The surface this binder covers is made of two helical stretches and a neighboring strand and loop, where methionines and a proline lie among charged side chains. It belongs to a TrmB N-terminal domain-containing transcription regulator from Candidatus Thorarchaeota.

Target sequence: MREVSELQYEEVLEIIGLDKTRKEMLVLGALLKVQKEPTEFIDFETLREQLAIDEGSRKGKDSLIYRSLSWLEKEGFLRIDKSGHKHGYNSSIAIIDKALEKMVNKAIKSLEKNLQDINSDITFLSEMNVDIMASSVVDLAAGKEKIEKTVFAQGWENILKLFDNKLYKDLKEGDVVRVKLEWLSGIDYLEPRRTIQYEELLQNGVEIRALDHNRGEKKLRPGMKKMLVNMRDTGSKVGYRILPREDSTYQFIGRNTEGIVLIVSESPLSATWLPRSSNSELVDNAIDSFDRDYKLGIDLLDYEG

Starting minibinder: DDYFDLTPEARALLFELVFFARNFGANSEEYKEAKKDVENSPDIPDKLRKAYLEFGEEAAKKKSE

Predicted complex (target, then binder):
């Protein structure tokens, strides 16, 4: 008969992703073996010696042990005292208890998100009009253009994916991105990975037209003009204009005339992709209104603020 | 993601840092001033500050090479 409590804990640890054979678990075990007190900090050499005993070999690389310690600290399984030139390492049942609680809660939240996604899919399928779906299949067989659907996104990560998948994917020379700004001013391309992506779009000949809200008496940041000059001097097709009057509350990013991502709420942050095929009147009106306002907008280089 | 919780002013500082690092290089006054602004801003959490300064330093070195 297996030791039920010991085997239960190992099985639970494996379920939450903590395999007992992981280097991190061996390092933590060695640390706990050499600590005489819960508050004692252990140096690296002492820990390495215990690991060599536990593994029956001194073949372990210091870099792997250091990476394991870094991971353990990041996940909250140990503390590092960095106050001296030699680091000290410490763990305890109380520290491990909090780390496991955090890890279990993170796993629960992940499962709850997956359940929400599944429920959304079930709702979508339950409300699907099979006649429209059948008509779409016939249209595809006849070579007719597929009707594109709206896509809703909530939260930063999902909205960034929406931008990537609907706005920026496969853009090429001659394409136009319209950016109607209020709170989005600069944030999409300020994130380092996004900055590289936007610079590549501009270098490939994509035109960006940005229309910022009326700033009133607010001062222009010193660097904004320099950045625009640099982009234009390197051949980028970029326009940034400031609306001379009070603006509507709508914020959107448009891909050519194909559709827009409309910001529908700022708290909670929510956006929807509206392809032109789903609501041509709204998309066309947004683009036309943008183009009229952009024509009247004050070029950033001429703006006195 | 903590980035989008920043004020517009803080995001602008991070954008300028990355832009000037990548396009003007390590020896430019624009990068040096943007770096100083990011280092001194009270509105940028330490985790993000460190990450963007490291990214910017790497990008600025590549540009200057």
């Amino acid at each position: 008969m297996r030791e039920v409590s010991e085997l239960q804990y190992e099985e639970v640890l494996e379920i939450i992703g903590l395999d007992k054979t992981r280097k991190e678990m061996l390092v933590l075990g060695a640390l706990l073996k050499v600590q005489k007190e819960p508050t004692e900090f252990i140096d690296f050499e002492t820990l390495r010696e215990q690991l060599a005993i536990d593994e029956g070999s001194r073949k372990g690389k210091d870099s792997l042990i250091y990476r394991s310690l870094s991971w353990l600290e990041k996940e909250g399984f140990l503390r590092i005292d960095k106050s001296g030139h030699k680091h000290g390492y410490n763990s305890s049942i109380a520290i491990i208890d909090k780390a496991l609680e955090k890890m279990v809660n993170k796993a629960i939240k992940s499962l709850e998100k997956n359940l929400q996604d599944i429920n959304s899919d079930i709702t979508f399928l339950s409300e699907m009009n099979v006649d429209i779906m059948a008509s779409s299949v016939v249209d595809l067989a006849a070579g007719k253009e597929k009707i594109e659907k709206t896509v809703f996104a909530q939260g930063w990560e999902n909205i960034l994916k929406l931008f990537d998948n609907k706005l920026y994917k496969d853009l090429k020379e001659g394409d136009v991105v319209r950016v109607k700004l209020e709170w989005l001013s600069g944030i999409d391309y300020l994130e380092p990975r996004r900055t590289i992506q936007y610079e590549e779009l501009l270098q490939n000949g994509v035109e960006i037209r940005a229309l910022d809200h009326n700033r009133g008496e607010k001062k222009l940041r010193p660097g904004m003009k320099k950045m625009l000059v640099n982009m234009r001097d390197t051949g980028s097709k970029v326009g940034y204009r400031i609306l001379p009057r009070e603006d509507s509350t709508y914020q959107f990013i448009g891909r050519n005339t194909e559709g827009i991502v409309l910001i529908v709420s700022e708290s909670p942050l929510s956006a929807t992709w509206l392809p032109r095929s789903s609501n041509s009147e709204l998309v066309d009106n947004a683009i036309d209104s943008f183009d009229r306002d952009y024509k009247l907008g004050i070029d950033l280089l001429d703006y006195e603020g | 993601d903590d980035y989008f919780d920043l004020t517009p002013e803080a995001r602008a500082l991070l954008f300028e840092l990355v832009f000037f690092a990548r396009n003007f290089g390590a020896n430019s006054e624009e990068y040096k001033e943007a770096k100083k602004d990011v280092e001194n801003s009270p509105d940028i959490p330490d985790k993000l500050r460190k990450a963007y300064l490291e990214f910017g330093e790497e990008a600025a070195k590549k540009k200057s090479e």

The binder has 65 residues, so every higher residue number belongs to the target. Its first helix initially lays F15, F19 and F20 against the target's M227, while E16 and R22 form salt bridges with R221 and E199. All structures and outcomes here are computed predictions, and real binding may differ.

With E30M and F55S, binding is expected to fall far below that of the starting design. Beforehand, E30 in the binder's second helix only grazes K226, and F55 in the third has no consistent target contact. The variant cannot be placed reliably on the target. The old contacts don't explain this, though losing a large hydrophobic side chain might unsettle the binder's fold.

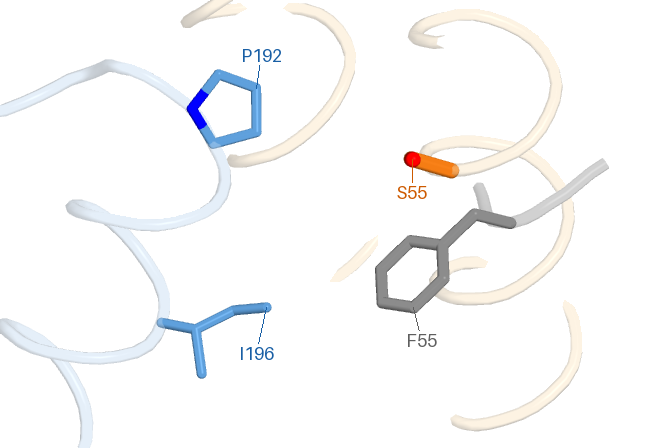
F55S near target P192 and I196, with the old side chain gray, the new one orange and target residues blue. Dashes in these pictures mark polar contacts in a single prediction; the text goes by what most predictions agree on, which may be fewer bonds.

Carrying L13I and F19Y, the binder is predicted to bind more readily, and this becomes the working design. I13 rests against R221 as leucine did. Y19 keeps the ring's contacts with M227 and M231, reaches E199 and hydrogen bonds to N230. Tyrosine plausibly suits this border between greasy and polar surface, but the mutations arrive together, and the binder also shifts, rearranging its N-terminal contacts.

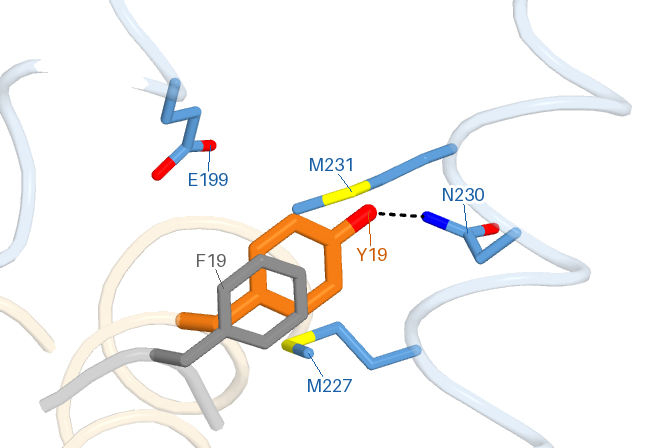
F19Y with target E199, M227, N230 and M231.

For R11Q with F24A, predicted affinity is greatly diminished versus the working design. R11 hydrogen bonds to S185 and leans on Y189, whereas glutamine merely brushes S185. Alanine loses the contact that F24's ring makes with N230, and the binder moves. Either shortened side chain could be responsible.

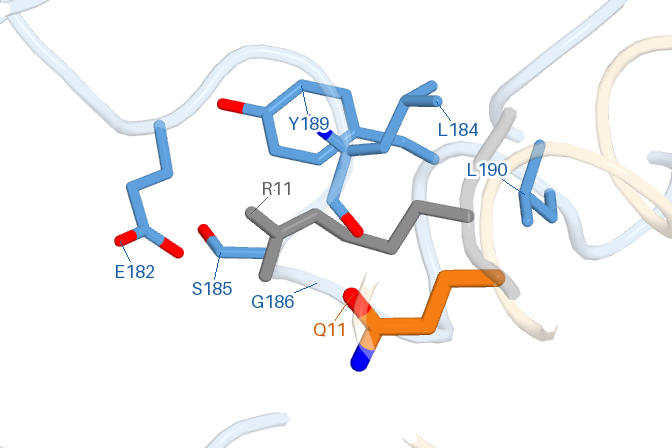
R11Q near target S185, G186, Y189 and L190.

In the model, I13M and F15I appear to leave the binder better at binding, and both are kept. M13 still lies against R221. I15 retains Y189 and M227 but gives up the phenylalanine's contacts with T195 and M231. The contacts offer no clear reason for the gain; perhaps a smaller hydrophobic side chain fits more comfortably here.

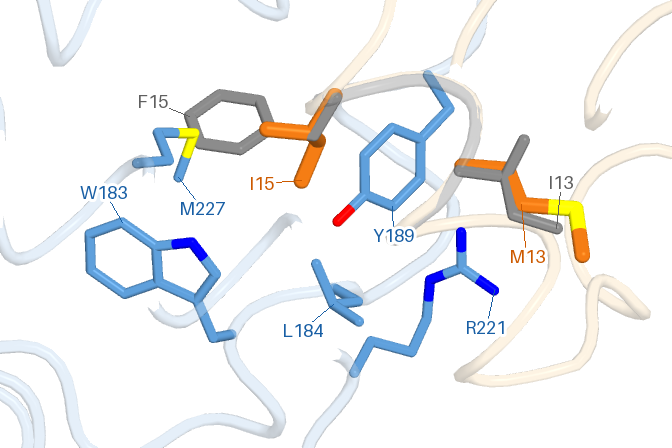
F15I and I13M with target Y189, R221 and M227, the old binder overlaid on the new pose.

Once V18L, F20I and F24L are introduced, binding is expected to drop sharply. In the working design, V18 skims T195 and I196, F20 covers G223, K226 and M227, and F24 meets N230. The variant has no dependable bound arrangement. Flat aromatic rings may cover this target helix better than branched side chains do, although the added bulk at 18 could also matter.

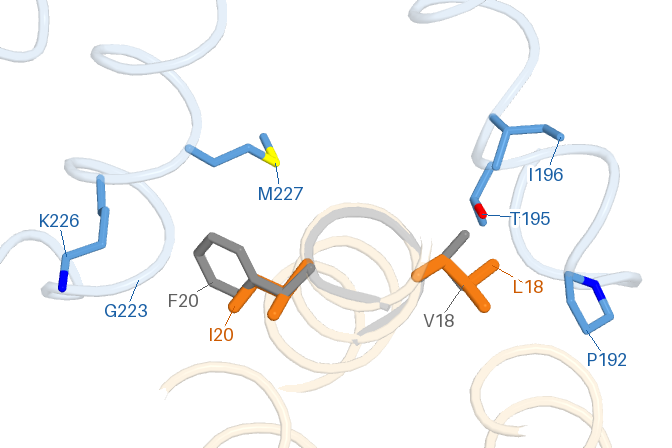
F20I and V18L overlaid on the earlier pose, with target T195, I196, G223, K226 and M227.

With I15Q and F55N, the modelled binder binds less readily. Q15 keeps Y189 but loses M227. F55, which by now sits against P192, R193 and I196, becomes an asparagine that reaches only P192, and the pose changes. Both mutations put polar amides against largely hydrophobic surface, a likely source of the loss.

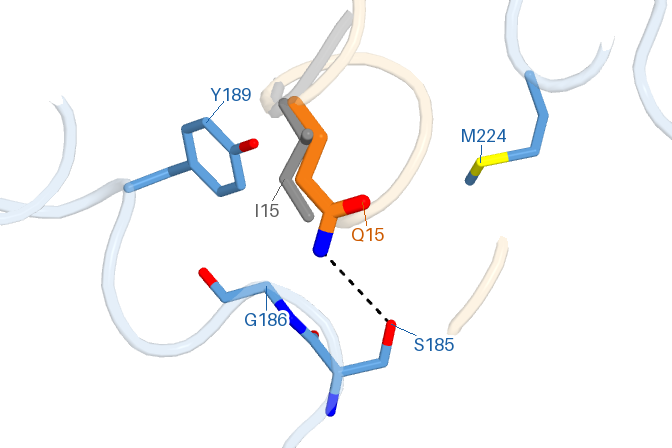
I15Q near target S185, G186, Y189 and M224, the old binder overlaid on the new pose.

Predicted affinity is roughly retained with D2E and R11T, so the working design stays. E2 just reaches Y189, where D2 had no regular partner. T11 holds on to S185 but loses the arginine's contact with Y189. In this pose, at least, a long positive side chain at 11 seems dispensable.

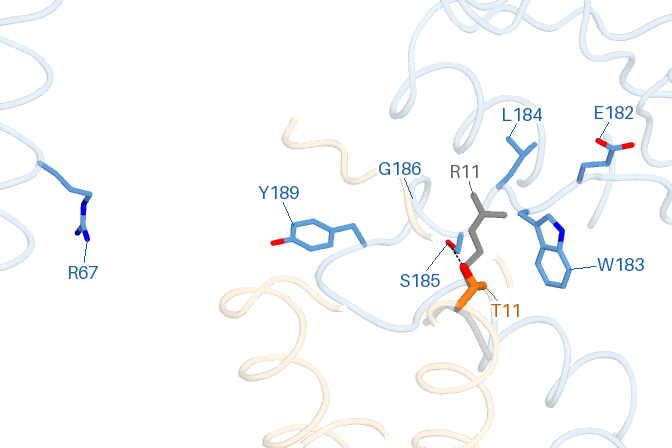
R11T near target W183, S185, G186 and Y189.

D5E and Y52F appear to leave the modelled binder no better or worse, and the pair is not adopted. E5 gains only a glancing contact with W183. F52, in the third helix, still sits against E191, P192 and T195 but lacks the hydroxyl that bonded to the backbone of Y189. That hydrogen bond apparently adds little.

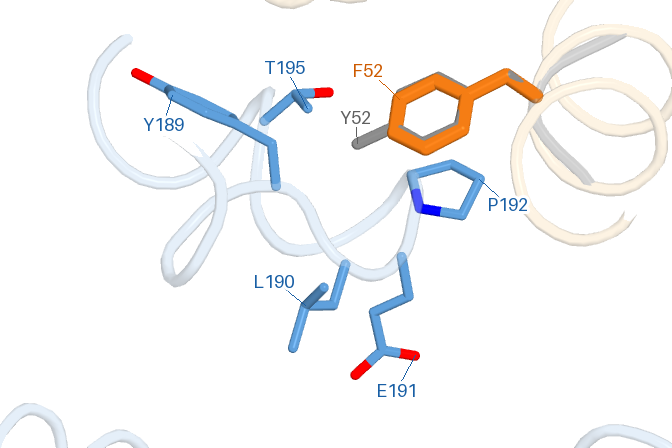
Y52F with target Y189, E191, P192 and T195, the old binder overlaid on the new pose.

With F4R and A12N in place, binding is expected to stay about level, and neither is carried forward. R4 forms a salt bridge with E266 where F4 had no lasting contact, and N12 touches M224 just as alanine did. An exposed charge pair may gain little, since both partners already interact well with water.

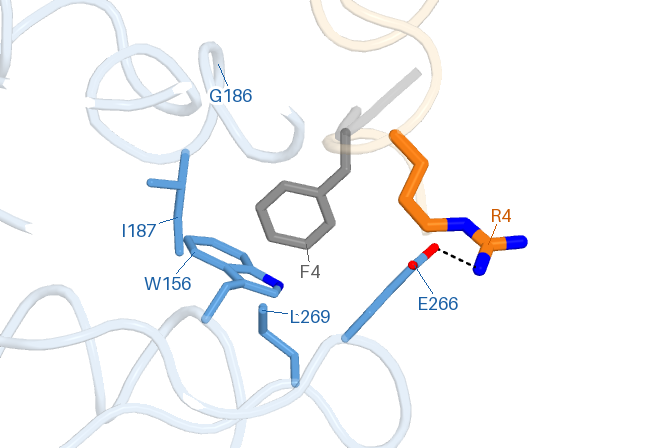
F4R near target W156, I187, E266 and L269.

Given D5E, A12Q and Y52H, the binder is predicted to bind more readily, and all three join the working design. Where A12 touched only M224, Q12 also lies along R221 and hydrogen bonds to the backbones of K219 and R221. Glutamine is one carbon longer than asparagine, which may supply the necessary reach. H52 stays on P192 and trades the bond to Y189 for one to T195.

E5 only brushes G186 and I187, but around it the binder's D2, F4 and L6 now pair backbone to backbone with the target's L190, D188 and G186, like neighboring strands in a sheet. No single mutation can be given the credit.

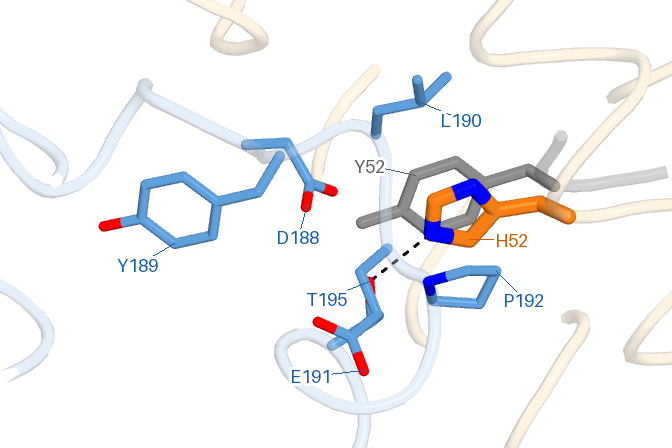
Y52H with target Y189, E191, P192 and T195.

For D2K, F4M and R22E, computed affinity is diminished. K2 loses the backbone bond to L190, and M4 leaves D188 and L190 for W156 and L269. The binder's L6 and R11 also lose bonds to the target's strand region. E22 still touches I196, but replaces the salt bridge to E199 with a like charge, so repulsion may contribute.

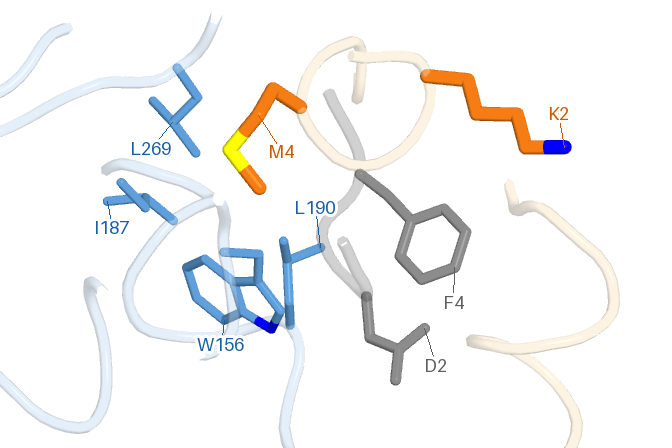
F4M and D2K with target W156, I187, L190 and L269, the old binder overlaid on the new pose.

In the model, R22H, A26S and A51E leave binding much as it was, and are set aside. H22 keeps I196 without the E199 salt bridge, and position 26 stays clear of the target. E51 exchanges alanine's contact with P192 for a salt bridge to R193. The binder shifts, bringing more of its first helix against P192 and R193 while D2 and F4 lose their backbone pairing, so gains and losses may cancel.

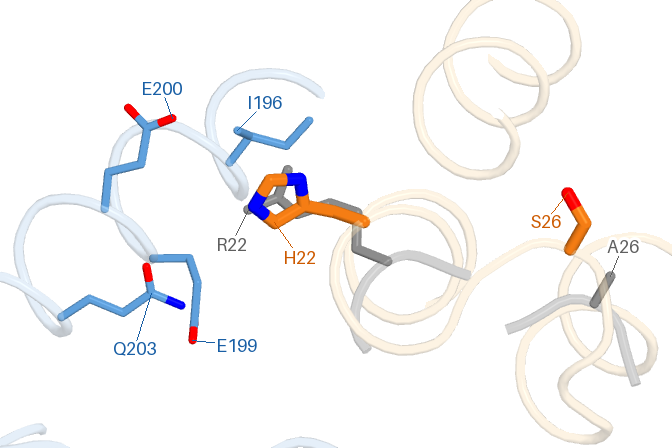
R22H and A26S with target I196, E199, E200 and Q203.

Once R11T, E16L and F24L are made, binding is expected to decrease steeply. R11 now bonds to the backbone of I187 and pairs with D188, while threonine scarcely reaches L190. L16 lies against the target helix but cannot replace the glutamate's salt bridge to R221 or its hydrogen bond to the M224 backbone. L24 hardly meets N230, which F24 covered, and the pose moves. R11T was tolerated earlier, but the arginine had different partners then, so all three mutations remain suspects.

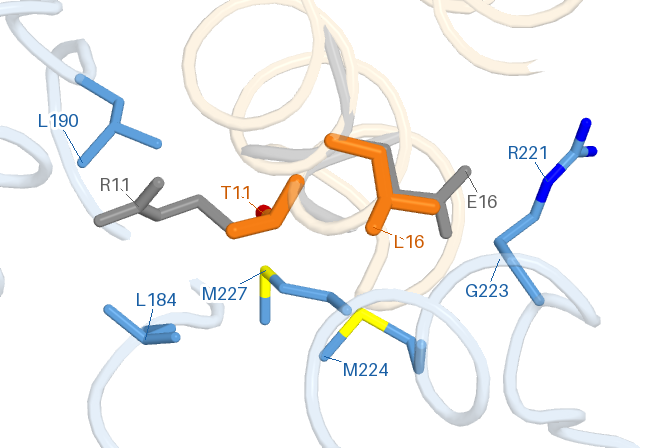
R11T and E16L with target L190, R221, G223, M224 and M227, the old binder overlaid on the new pose.

Bearing R22H and L48I, the binder is predicted to bind about as before, and the working design stands. H22 again keeps I196 and loses E199, while I48 settles against L190, which leucine only skimmed. The backbone bonds from D2, F4 and L6 disappear, suggesting that neither this pairing nor the R22 salt bridge is essential.

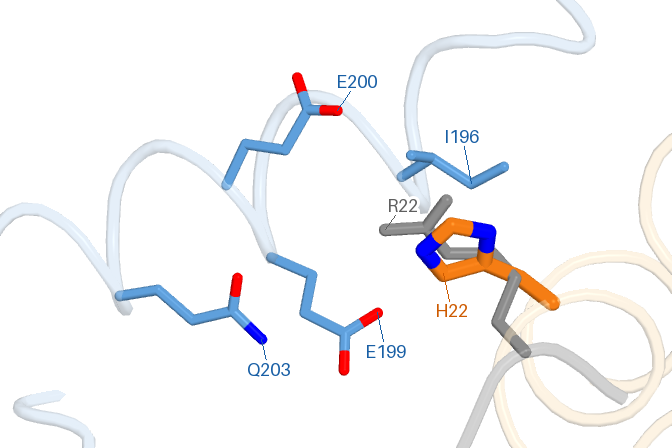
R22H near target I196, E199, E200 and Q203.

The best design overall carries D5E, A12Q, L13M, F15I, F19Y and Y52H. It is predicted to bind far better than the starting design, and its interface is modelled with confidence.

Final sequence: DDYFELTPEARQMLIELVYFARNFGANSEEYKEAKKDVENSPDIPDKLRKAHLEFGEEAAKKKSE

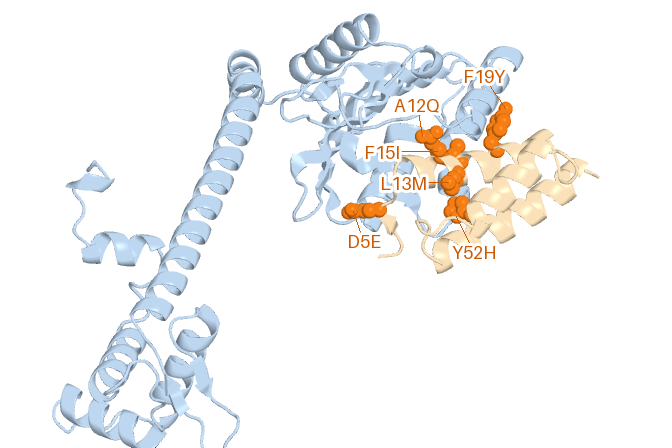
The final complex, with the target pale blue, the binder pale orange and side chains that differ from the start as orange spheres.

The predictions favor a binder whose first helix covers the target's M224, M227 and M231 with nonpolar surface and makes polar bonds around them. That means a compact hydrophobic residue at 15, tyrosine at 19 and aromatic rings at 20 and 24, with glutamine at 12 reaching the target backbone and M13 and E16 meeting R221. On the third helix, they favor a ring at 52, histidine in the best design, and phenylalanine at 55 against P192. Because the mutations came in groups, each preference is an inference.

The N-terminal residues tolerate some change, position 22 accepts histidine, and variants with extra salt bridges to E266 or R193 bring no predicted gain. The changes to avoid are those that accompany predicted losses: shrinking F20 or F24, putting polar side chains at 15 or 55, removing the charge at 16, and placing an acid at 22 beside the target's E199.